# Side-chain swaps in a minibinder against a malectin domain-containing protein

Target, a malectin domain-containing protein from the PVC group (possibly one domain of it): MRSYKIPTGLSAHTQPPGTGIAIISTGAKESSISFARNLVISGTNSEKAIASLPMDNALLKSHFPDHSGFVHVIPLKQGVYDISLVILNDYYVAKNPYPLPIFEIKAGETVYLGEVFLSSGKADSIYEINNQADRDLALVEAANPDLNKSDVTIRVIKP

Starting minibinder, 94 residues: MEFEVELDGKKLKIELEGAEQKSESGEEIIEALAYVESDDGEEHDLIVRKRGDRVYVADLDKVKIFWLTPDSPKTEEERFIYNLAEIIVEAVKR

Backbone model:
């Protein structure tokens, strides 16, 4: 699944039973082809990735004019999920050792989870979690004009 | 660019999501981000970088990297990834 491609025709009413929609954005102050930094979403107690969300990738056109970043729209079964930051380059793959934020998806819900942003250009994986709902939801609404903003729950994840 | 290939008995749909070809210090460098969907339902988002005979592949879905040259593959997975990366590199050159 390519989460950085915002789907068209999205509606909370069209999701399979037991499924919600997560909206989350990723971003980085600097982008480098020597690093690919992704958020990986997995089920709790599972190492299998459900989605891998680019934060920076010089080969992808950013959704934003002033930094590398993407708004992701992710259908997920109801449940609790882990997020991890993963760094990939020519030499190694590493996961961030810090405690991971978790989040919950409820069936039939469209939820905005916030922005996960790397404010440092260094490989040390320092991140912030911000509320950019106005910016991010505008991009989703541009691709999905039938989406009612009042139906989107704002529930920014807390580190 | 989208195209289909057959590799190891699997039909693969490949989309190049970003690609660059450049020369640094006389060495050709090919880079690509490719989405690969197998007819068995597996998906791969791959970063592929080739410098000379050396091919680096990062599988973003499996969170795994590969260091490969023409003679280095030792497993079915490594052979598959190497051959797939070469297909992607050739597509960028076109």
């Amino acid at each position: 699944m390519r989460s950085y491609k915002i789907p068209t025709g999205l509606s909370a009413h069209t999701q399979p039973p037991g499924t919600g929609i997560a909206i989350i954005s990723t971003g980085a102050k600097e982008s480098s082809i020597s690093f690919a930094r992704n958020l990986v979403i997995s089920g709790t107690n599972s190492e299998k990735a459900i989605a891998s969300l680019p934060m920076d990738n010089a080969l992808l056109k950013s959704h934003f004019p002033d930094h590398s970043g993407f708004v992701h729209v992710i259908p997920l079964k109801q449940g609790v999920y882990d997020i991890s930051l993963v760094i990939l380059n020519d030499y190694y793959v590493a996961k961030n050792p810090y405690p991971l934020p978790i989040f919950e998806i409820k069936a039939g819900e469209t939820v905005y989870l916030g922005e996960v942003f790397l404010s440092s250009g260094k490989a040390d994986s320092i991140y912030e979690i911000n509320n950019q709902a106005d910016r991010d939801l505008a991009l989703v609404e541009a691709a999905n004009p039938d989406l009612n903003k009042s139906d989107v729950t704002i529930r920014v994840i807390k580190p | 660019m989208e195209f289909e290939v057959e590799l190891d008995g699997k039909k693969l749909k490949i989309e190049l999501e970003g690609a660059e070809q450049k020369s640094e210090s006389g060495e050709e460098i090919i880079e690509a981000l490719a989405y690969v969907e197998s007819d068995d339902g597996e998906e791969h988002d791959l970063i592929v970088r080739k410098r000379g005979d050396r091919v680096y592949v990062a599988d973003l879905d499996k969170v795994k990297i590969f260091w490969l040259t023409p003679d280095s593959p030792k497993t079915e997975e490594e052979r598959f990834i190497y051959n797939l990366a070469e297909i992607i590199v050739e597509a960028v050159k076109r």

The site mixes nonpolar and charged surfaces. At the start, binder L60, V63 and I65 cover target V40, V86, L88, Y92 and V93, while binder E31 and L33 lie against target I33, L59 and L60. Binder E15 and E17 pair with the target's basic N-terminal segment, and binder R49 and W67 engage target D90.

None of these binders has been made or assayed, and all structures and outcomes are computed. Each variant is built on the best design so far, the incumbent, and compared with it.

## 1. V63I

If V63I goes ahead, the incumbent is predicted to be matched as a binder. On strand 6, valine touches target V40 and V86, whereas isoleucine touches V40 and V93. Trading one nonpolar neighbour for another appears to bring no net benefit, and the swap is not kept.

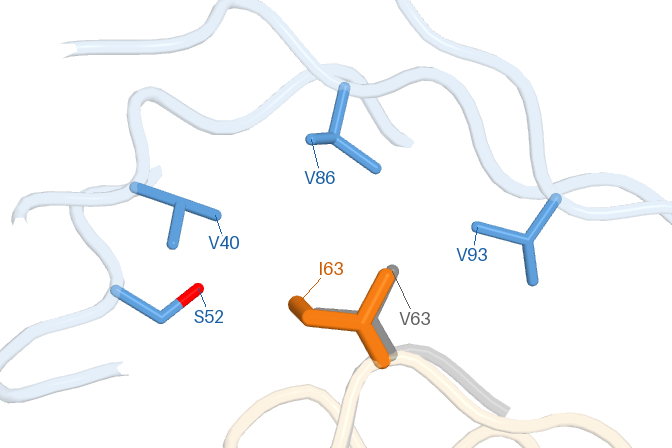
V63I, with the old side chain in gray, the new one in orange and target V40, S52, V86 and V93 in blue. These views use one predicted model apiece and draw its polar contacts as dashes; the text goes by what most predictions agree on, which may be fewer bonds.

## 2. E15D

Under E15D, predicted affinity goes up. The strand 2 glutamate forms salt bridges with target R2 and K5, and the shorter aspartate retains only the one to R2. Elsewhere, binder A58 comes to rest on target L88, so the gain may reflect a small shift in how the binder sits. This variant becomes the incumbent.

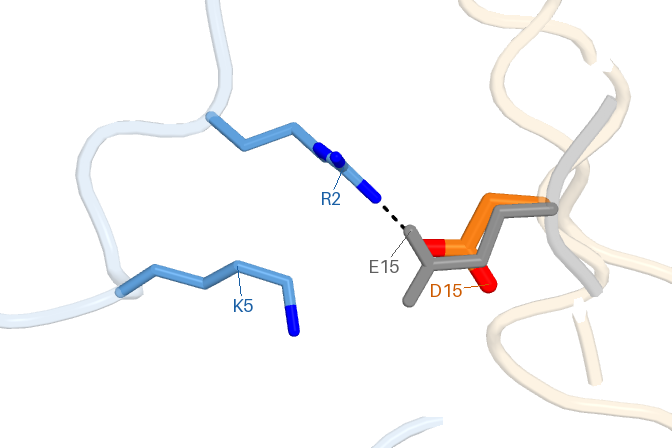
E15D beside target R2 and K5.

## 3. E31F, Y56A and W67R

After E31F, Y56A and W67R, the binder is expected to equal the incumbent in affinity. Binder position 31 moves from target L59 to I33, which binder E20 now also touches. Alanine at 56 still meets target D90. Arginine at 67 preserves the hydrogen bond to the D90 backbone but gives up the tryptophan's packing against target D90 and Y91. Gains and losses may cancel, and none of the swaps is retained.

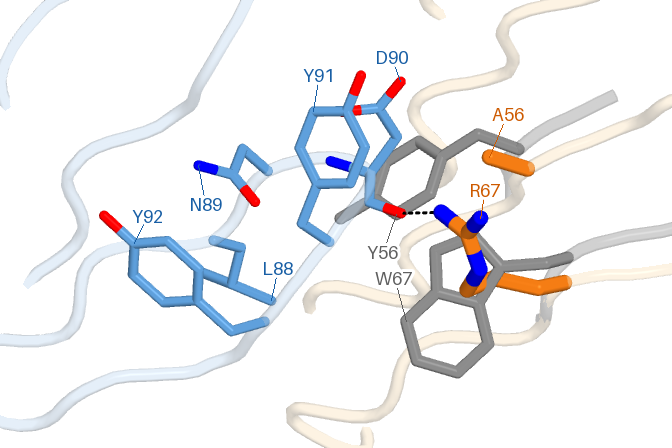
W67R and Y56A near target L88, N89, D90, Y91 and Y92.

## 4. E20Q, A32G and Y35Q

Together, E20Q, A32G and Y35Q yield a binder predicted to grip the target far less firmly than the incumbent. Beforehand, binder Y35 lies against target R2, while E20 and A32 only graze target L59. The variant cannot be placed reliably, so its contacts are unknown. Glycine may loosen strand 3, or the aromatic ring may be missed, but the effects cannot be separated. The incumbent stays.

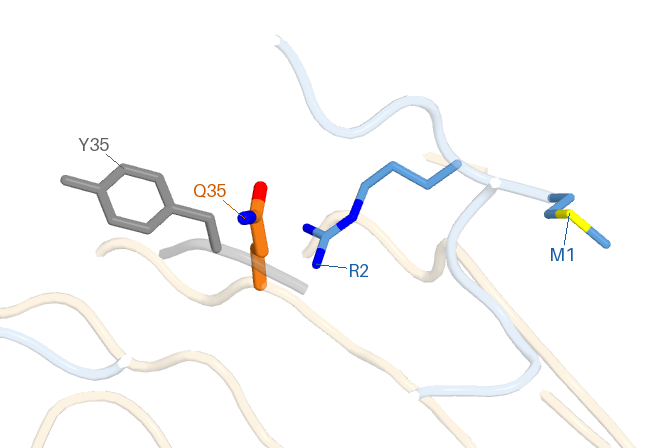
Y35Q beside target M1 and R2.

## 5. A19G

If A19G is made, the incumbent is expected to remain the better binder by far. The strand 2 alanine makes only glancing contact with target L59, and no dependable bound arrangement emerges with glycine. So slight a contact hardly explains the loss. More plausibly, the flexibility of glycine destabilizes the strand. The swap is discarded.

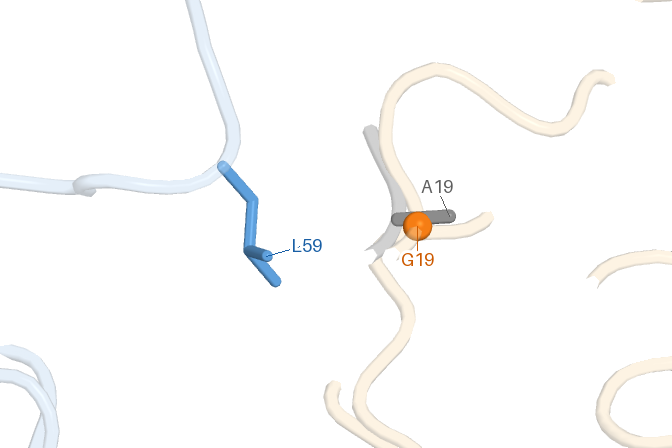
A19G near target L59, with the variant laid onto the earlier design's pose.

## 6. Y56D and V63I

Under Y56D and V63I, computed affinity rises. Binder V63, by now only skimming target A49 and V93, becomes an isoleucine seated against V40 and V86. On strand 5, position 56 exchanges packing against target D90 for contact with target F35, although its new negative charge lies near D90. Binder A58 leaves target L88.

Better nonpolar packing may outweigh the repulsion, but V63I alone is neutral in the earlier background of variant 1, and neither swap can take sole credit. Both are carried forward.

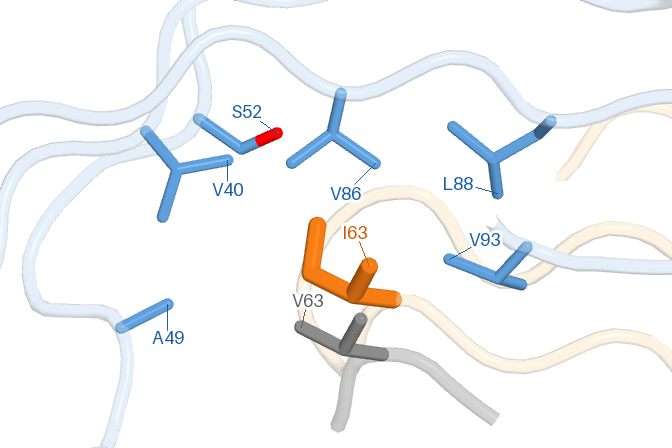
V63I among target V40, A49, V86 and V93.

## 7. E31M and R49Y

After E31M and R49Y, the binder shows a large predicted loss in affinity. In the incumbent, E31 rests on target L59, and R49 on strand 4 lies against target F35 while forming a salt bridge with D90. The variant has no well-defined placement. Tyrosine cannot replace that charge pair, which is a plausible cause, although E31M may contribute. Neither swap is kept.

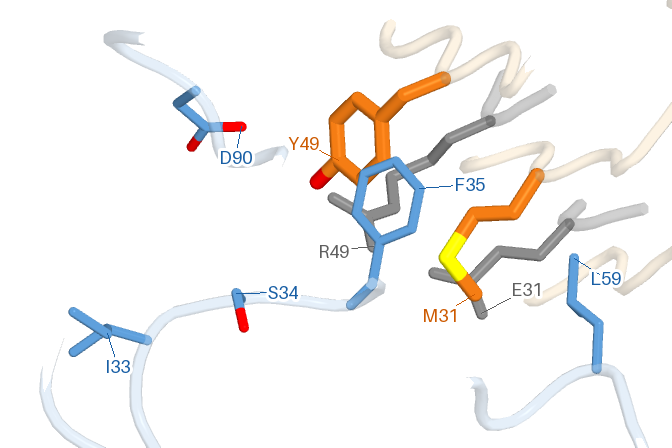
R49Y and E31M with target I33, F35, L59 and D90.

## 8. A19I, A58M and D61T

A19I, A58M and D61T give a binder whose modelled grip is much weaker than the incumbent's. Before the swaps, binder A58 sits against target F35, A19 brushes L59, and D61 lies at the fringe of A49 and S52. No trustworthy complex is obtained afterwards. Larger side chains at the two alanine positions could crowd the interface or the fold, though no single swap is isolated. The incumbent stands.

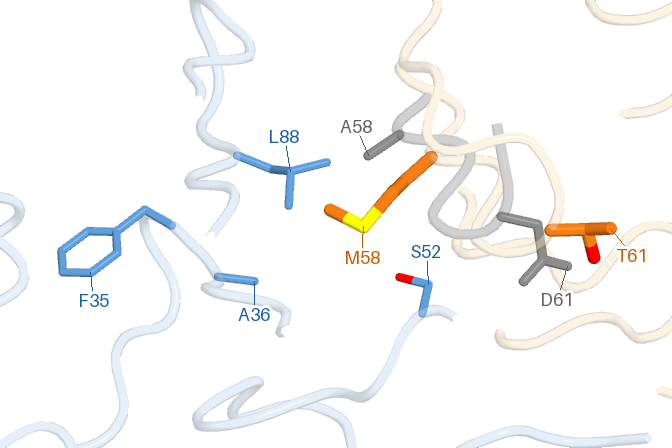
A58M and D61T with target F35, A36, S52 and L88.

## 9. E17L, L33N and L60M

If E17L, L33N and L60M go ahead, the incumbent is predicted to be outperformed. Leucine at 17 still touches target R2 but forfeits salt bridges to R2 and K5 and a hydrogen bond to Y4. Asparagine at 33 replaces packing against target L59 and L60 with a hydrogen bond to N57. In the binder's loop, methionine at 60 loses a backbone hydrogen bond to target S52, keeps L88 and extends to N38 and V86, as a long, flexible side chain can.

Around them, binder D45 gains a hydrogen bond to target N38, binder I47 meets target L88, and target F35 acquires binder E31 as a partner while losing D56 and A58. The benefit may come from this broad rearrangement, and all three swaps are adopted.

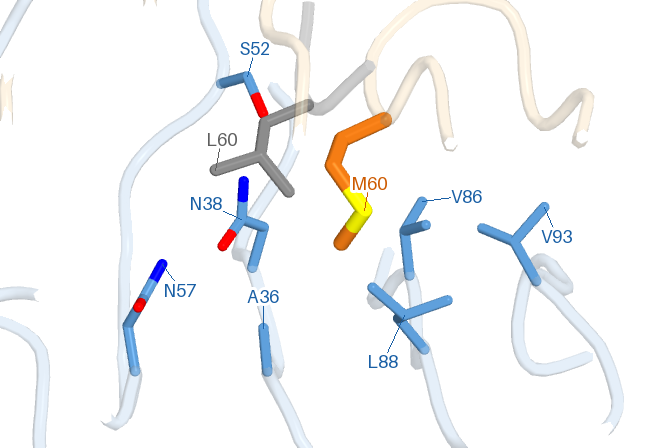
L60M among target A36, N38, S52, V86 and L88.

## 10. D61M

Under D61M, modelled affinity increases. The loop aspartate offers a hydrogen bond to target S52, whereas methionine lies along target A49, I50 and S52. Neighbouring binder M60 also reaches target A36. Covering this largely nonpolar stretch is probably worth more than the hydrogen bond, and it avoids stripping water from a carboxylate. M61 joins the incumbent.

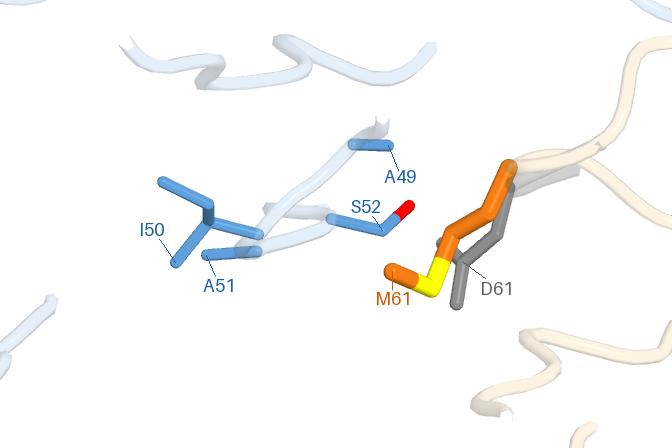
D61M beside target A49, I50, A51 and S52.

## 11. A32L

After A32L, predicted affinity is on a par with the incumbent's. Alanine and leucine at this strand 3 position both make only marginal contact with target L59. The extra bulk seems to be accommodated without adding to the interface, and alanine stays.

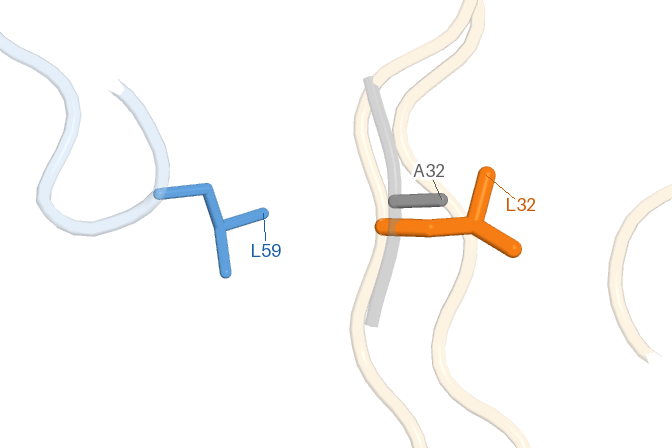
A32L near target L59.

## 12. N33L

N33L yields a binder expected to hold the target less firmly than the incumbent. Restoring the original leucine removes the hydrogen bond to target N57 in return for contact with target L60. Binder E31 and I47 also lose touch with target F35. This reversal isolates one swap from variant 9 and suggests that asparagine both supplies a polar partner and helps position its neighbours. N33 is retained.

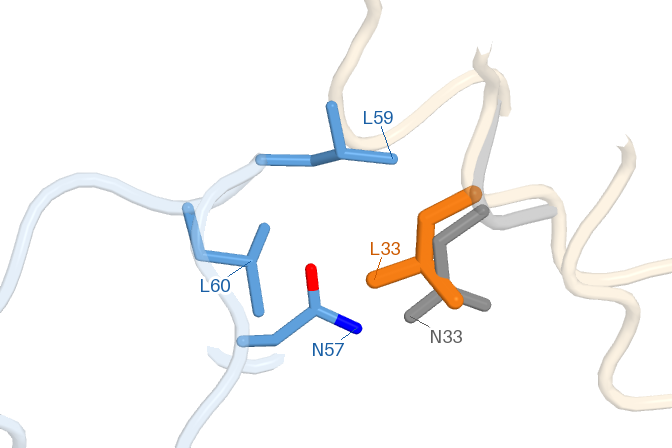
N33L with target N57, L59 and L60.

## 13. A19S, E31D and Y35F

If A19S, E31D and Y35F are introduced, the variant is predicted to bind better than the incumbent. Local contacts scarcely change: serine at 19 still grazes target L59, aspartate at 31 keeps target F35 and L59, and binder position 35 has no consistent partner before or after.

The difference appears at binder R49, which gains packing against target F35 and L88 and a hydrogen bond to the N89 backbone. The swaps may help seat this arginine indirectly, but their shares are unknown. All three are carried forward.

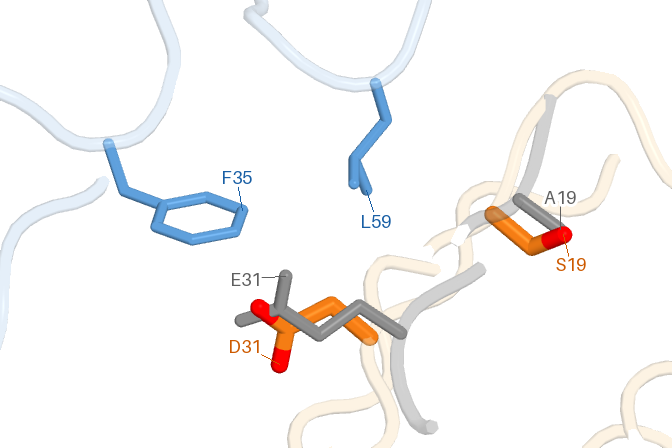
E31D and A19S with target F35 and L59.

## 14. F35H and D45Q

Under F35H and D45Q, predicted affinity goes down. On strand 4, binder D45 hydrogen-bonds to target N38 and S52, whereas the longer, neutral glutamine merely rests against S52. Histidine at 35 only brushes target M1 and R2.

Binder E2 and D15 gain salt bridges to target R2 and K5, respectively, and binder D31 reaches target I33, but binder D31, I47 and R49 all leave target F35. The new peripheral contacts apparently fail to repay the central losses. Neither swap is isolated, and both are dropped.

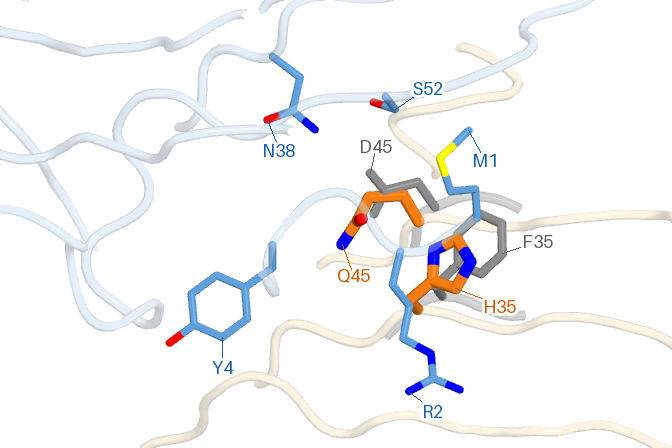
D45Q and F35H with target M1, R2, N38 and S52.

## 15. I47L

After I47L, the binder shows a computed loss in affinity relative to the incumbent. Isoleucine on strand 4 spans target F35 and L88, while leucine reaches only L88. Binder R49 also loses its packing against both residues and its hydrogen bond to the target N89 backbone. Since the two side chains are isomers, the position of the branch seems to be what matters. I47 stays.

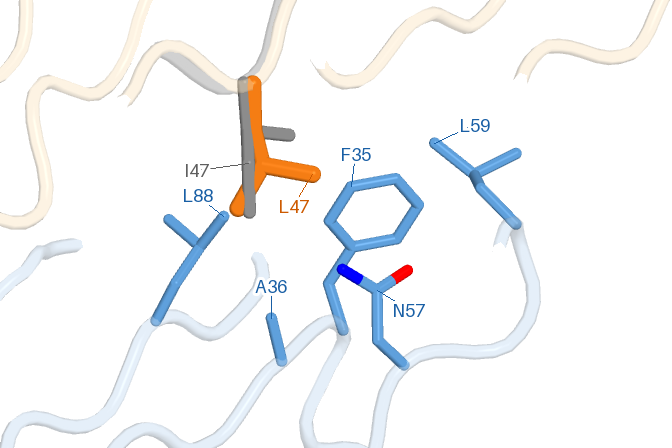
I47L among target F35, A36, N57, L59 and L88.

## 16. I63D

I63D produces a binder with a weaker predicted grip than the incumbent's. Isoleucine covers target V86, V93, A94 and K95. Aspartate keeps the last two and hydrogen-bonds to the K95 backbone, but abandons both valines.

Binder F35 and E43 pick up contacts with target M1, and binder I65 with target Y92, while binder R49 loses its hold on target F35, L88 and N89. A carboxylate probably suits the valine patch poorly and shifts the binder. The swap is rejected.

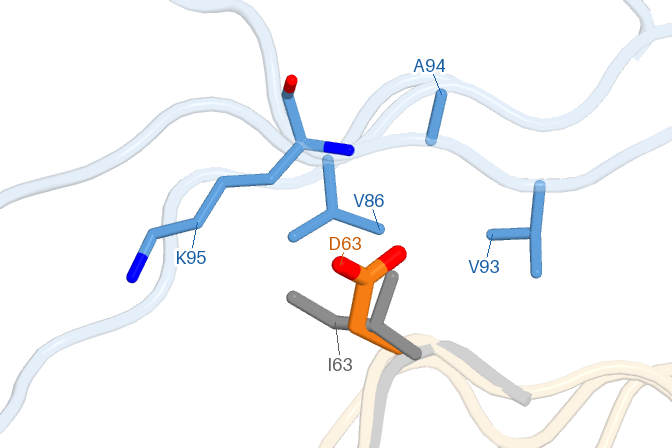
I63D beside target V86, V93, A94 and K95.

## 17. L17M

If L17M goes ahead, variant and incumbent are expected to bind about equally well. Both side chains lie against target Y4, suggesting that either nonpolar residue can serve on this part of strand 2. Leucine is kept.

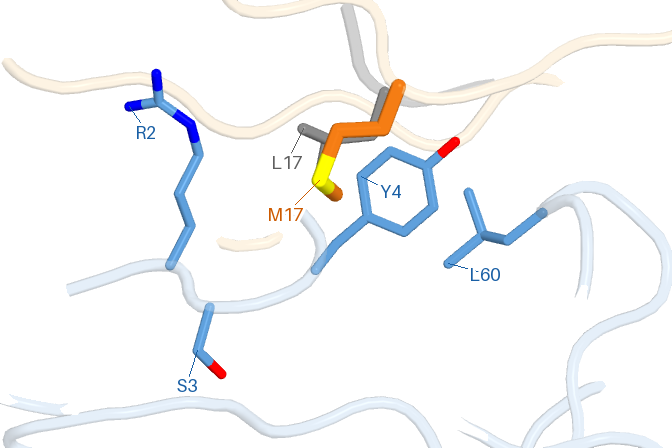
L17M with target R2, S3, Y4 and L60.

## The final design and what the target favors

The best design overall is variant 13, which is predicted to bind far better than the starting minibinder. It carries E15D, E17L, A19S, E31D, L33N, Y35F, Y56D, L60M, D61M and V63I.

Final sequence: MEFEVELDGKKLKIDLLGSEQKSESGEEIIDANAFVESDDGEEHDLIVRKRGDRVDVADMMKIKIFWLTPDSPKTEEERFIYNLAEIIVEAVKR

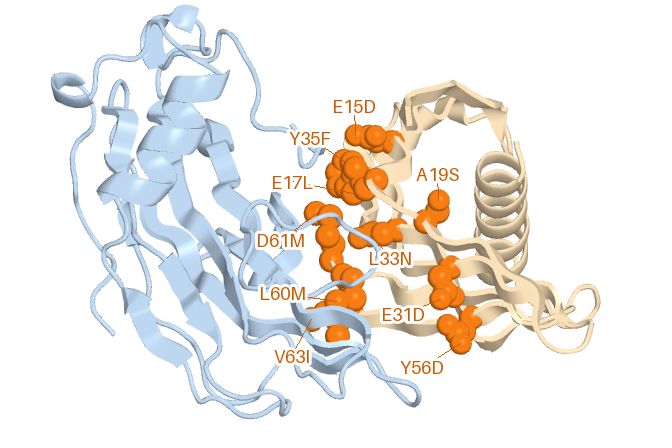
The final complex, with the target in pale blue, the binder in pale orange and the side chains that differ from the start as orange spheres.

The predictions favor broad nonpolar coverage of the target's strands. Binder M60 spans target A36, N38, V86 and L88, and binder M61 covers target A49, I50 and S52. Binder I63 sits on target V86 and V93, with I65 alongside. Isoleucine is preferred to leucine at binder position 47, where it bridges target F35 and L88, while leucine or methionine serves at 17 against target Y4.

Polar side chains are favored where they have specific partners: binder N33 with target N57, binder D45 with target N38 and S52, and binder R49 with target D90 and the N89 backbone. Binder D31 and R49 also flank target F35, and lost contact with that ring recurs among variants predicted to bind less well.

The predictions argue against glycine at binder position 19, leucine at 33 or 47, and aspartate at 61 or 63. Replacing binder D45 or R49, enlarging A58 and placing glycine at 32 also look risky, although that evidence comes only from combined swaps.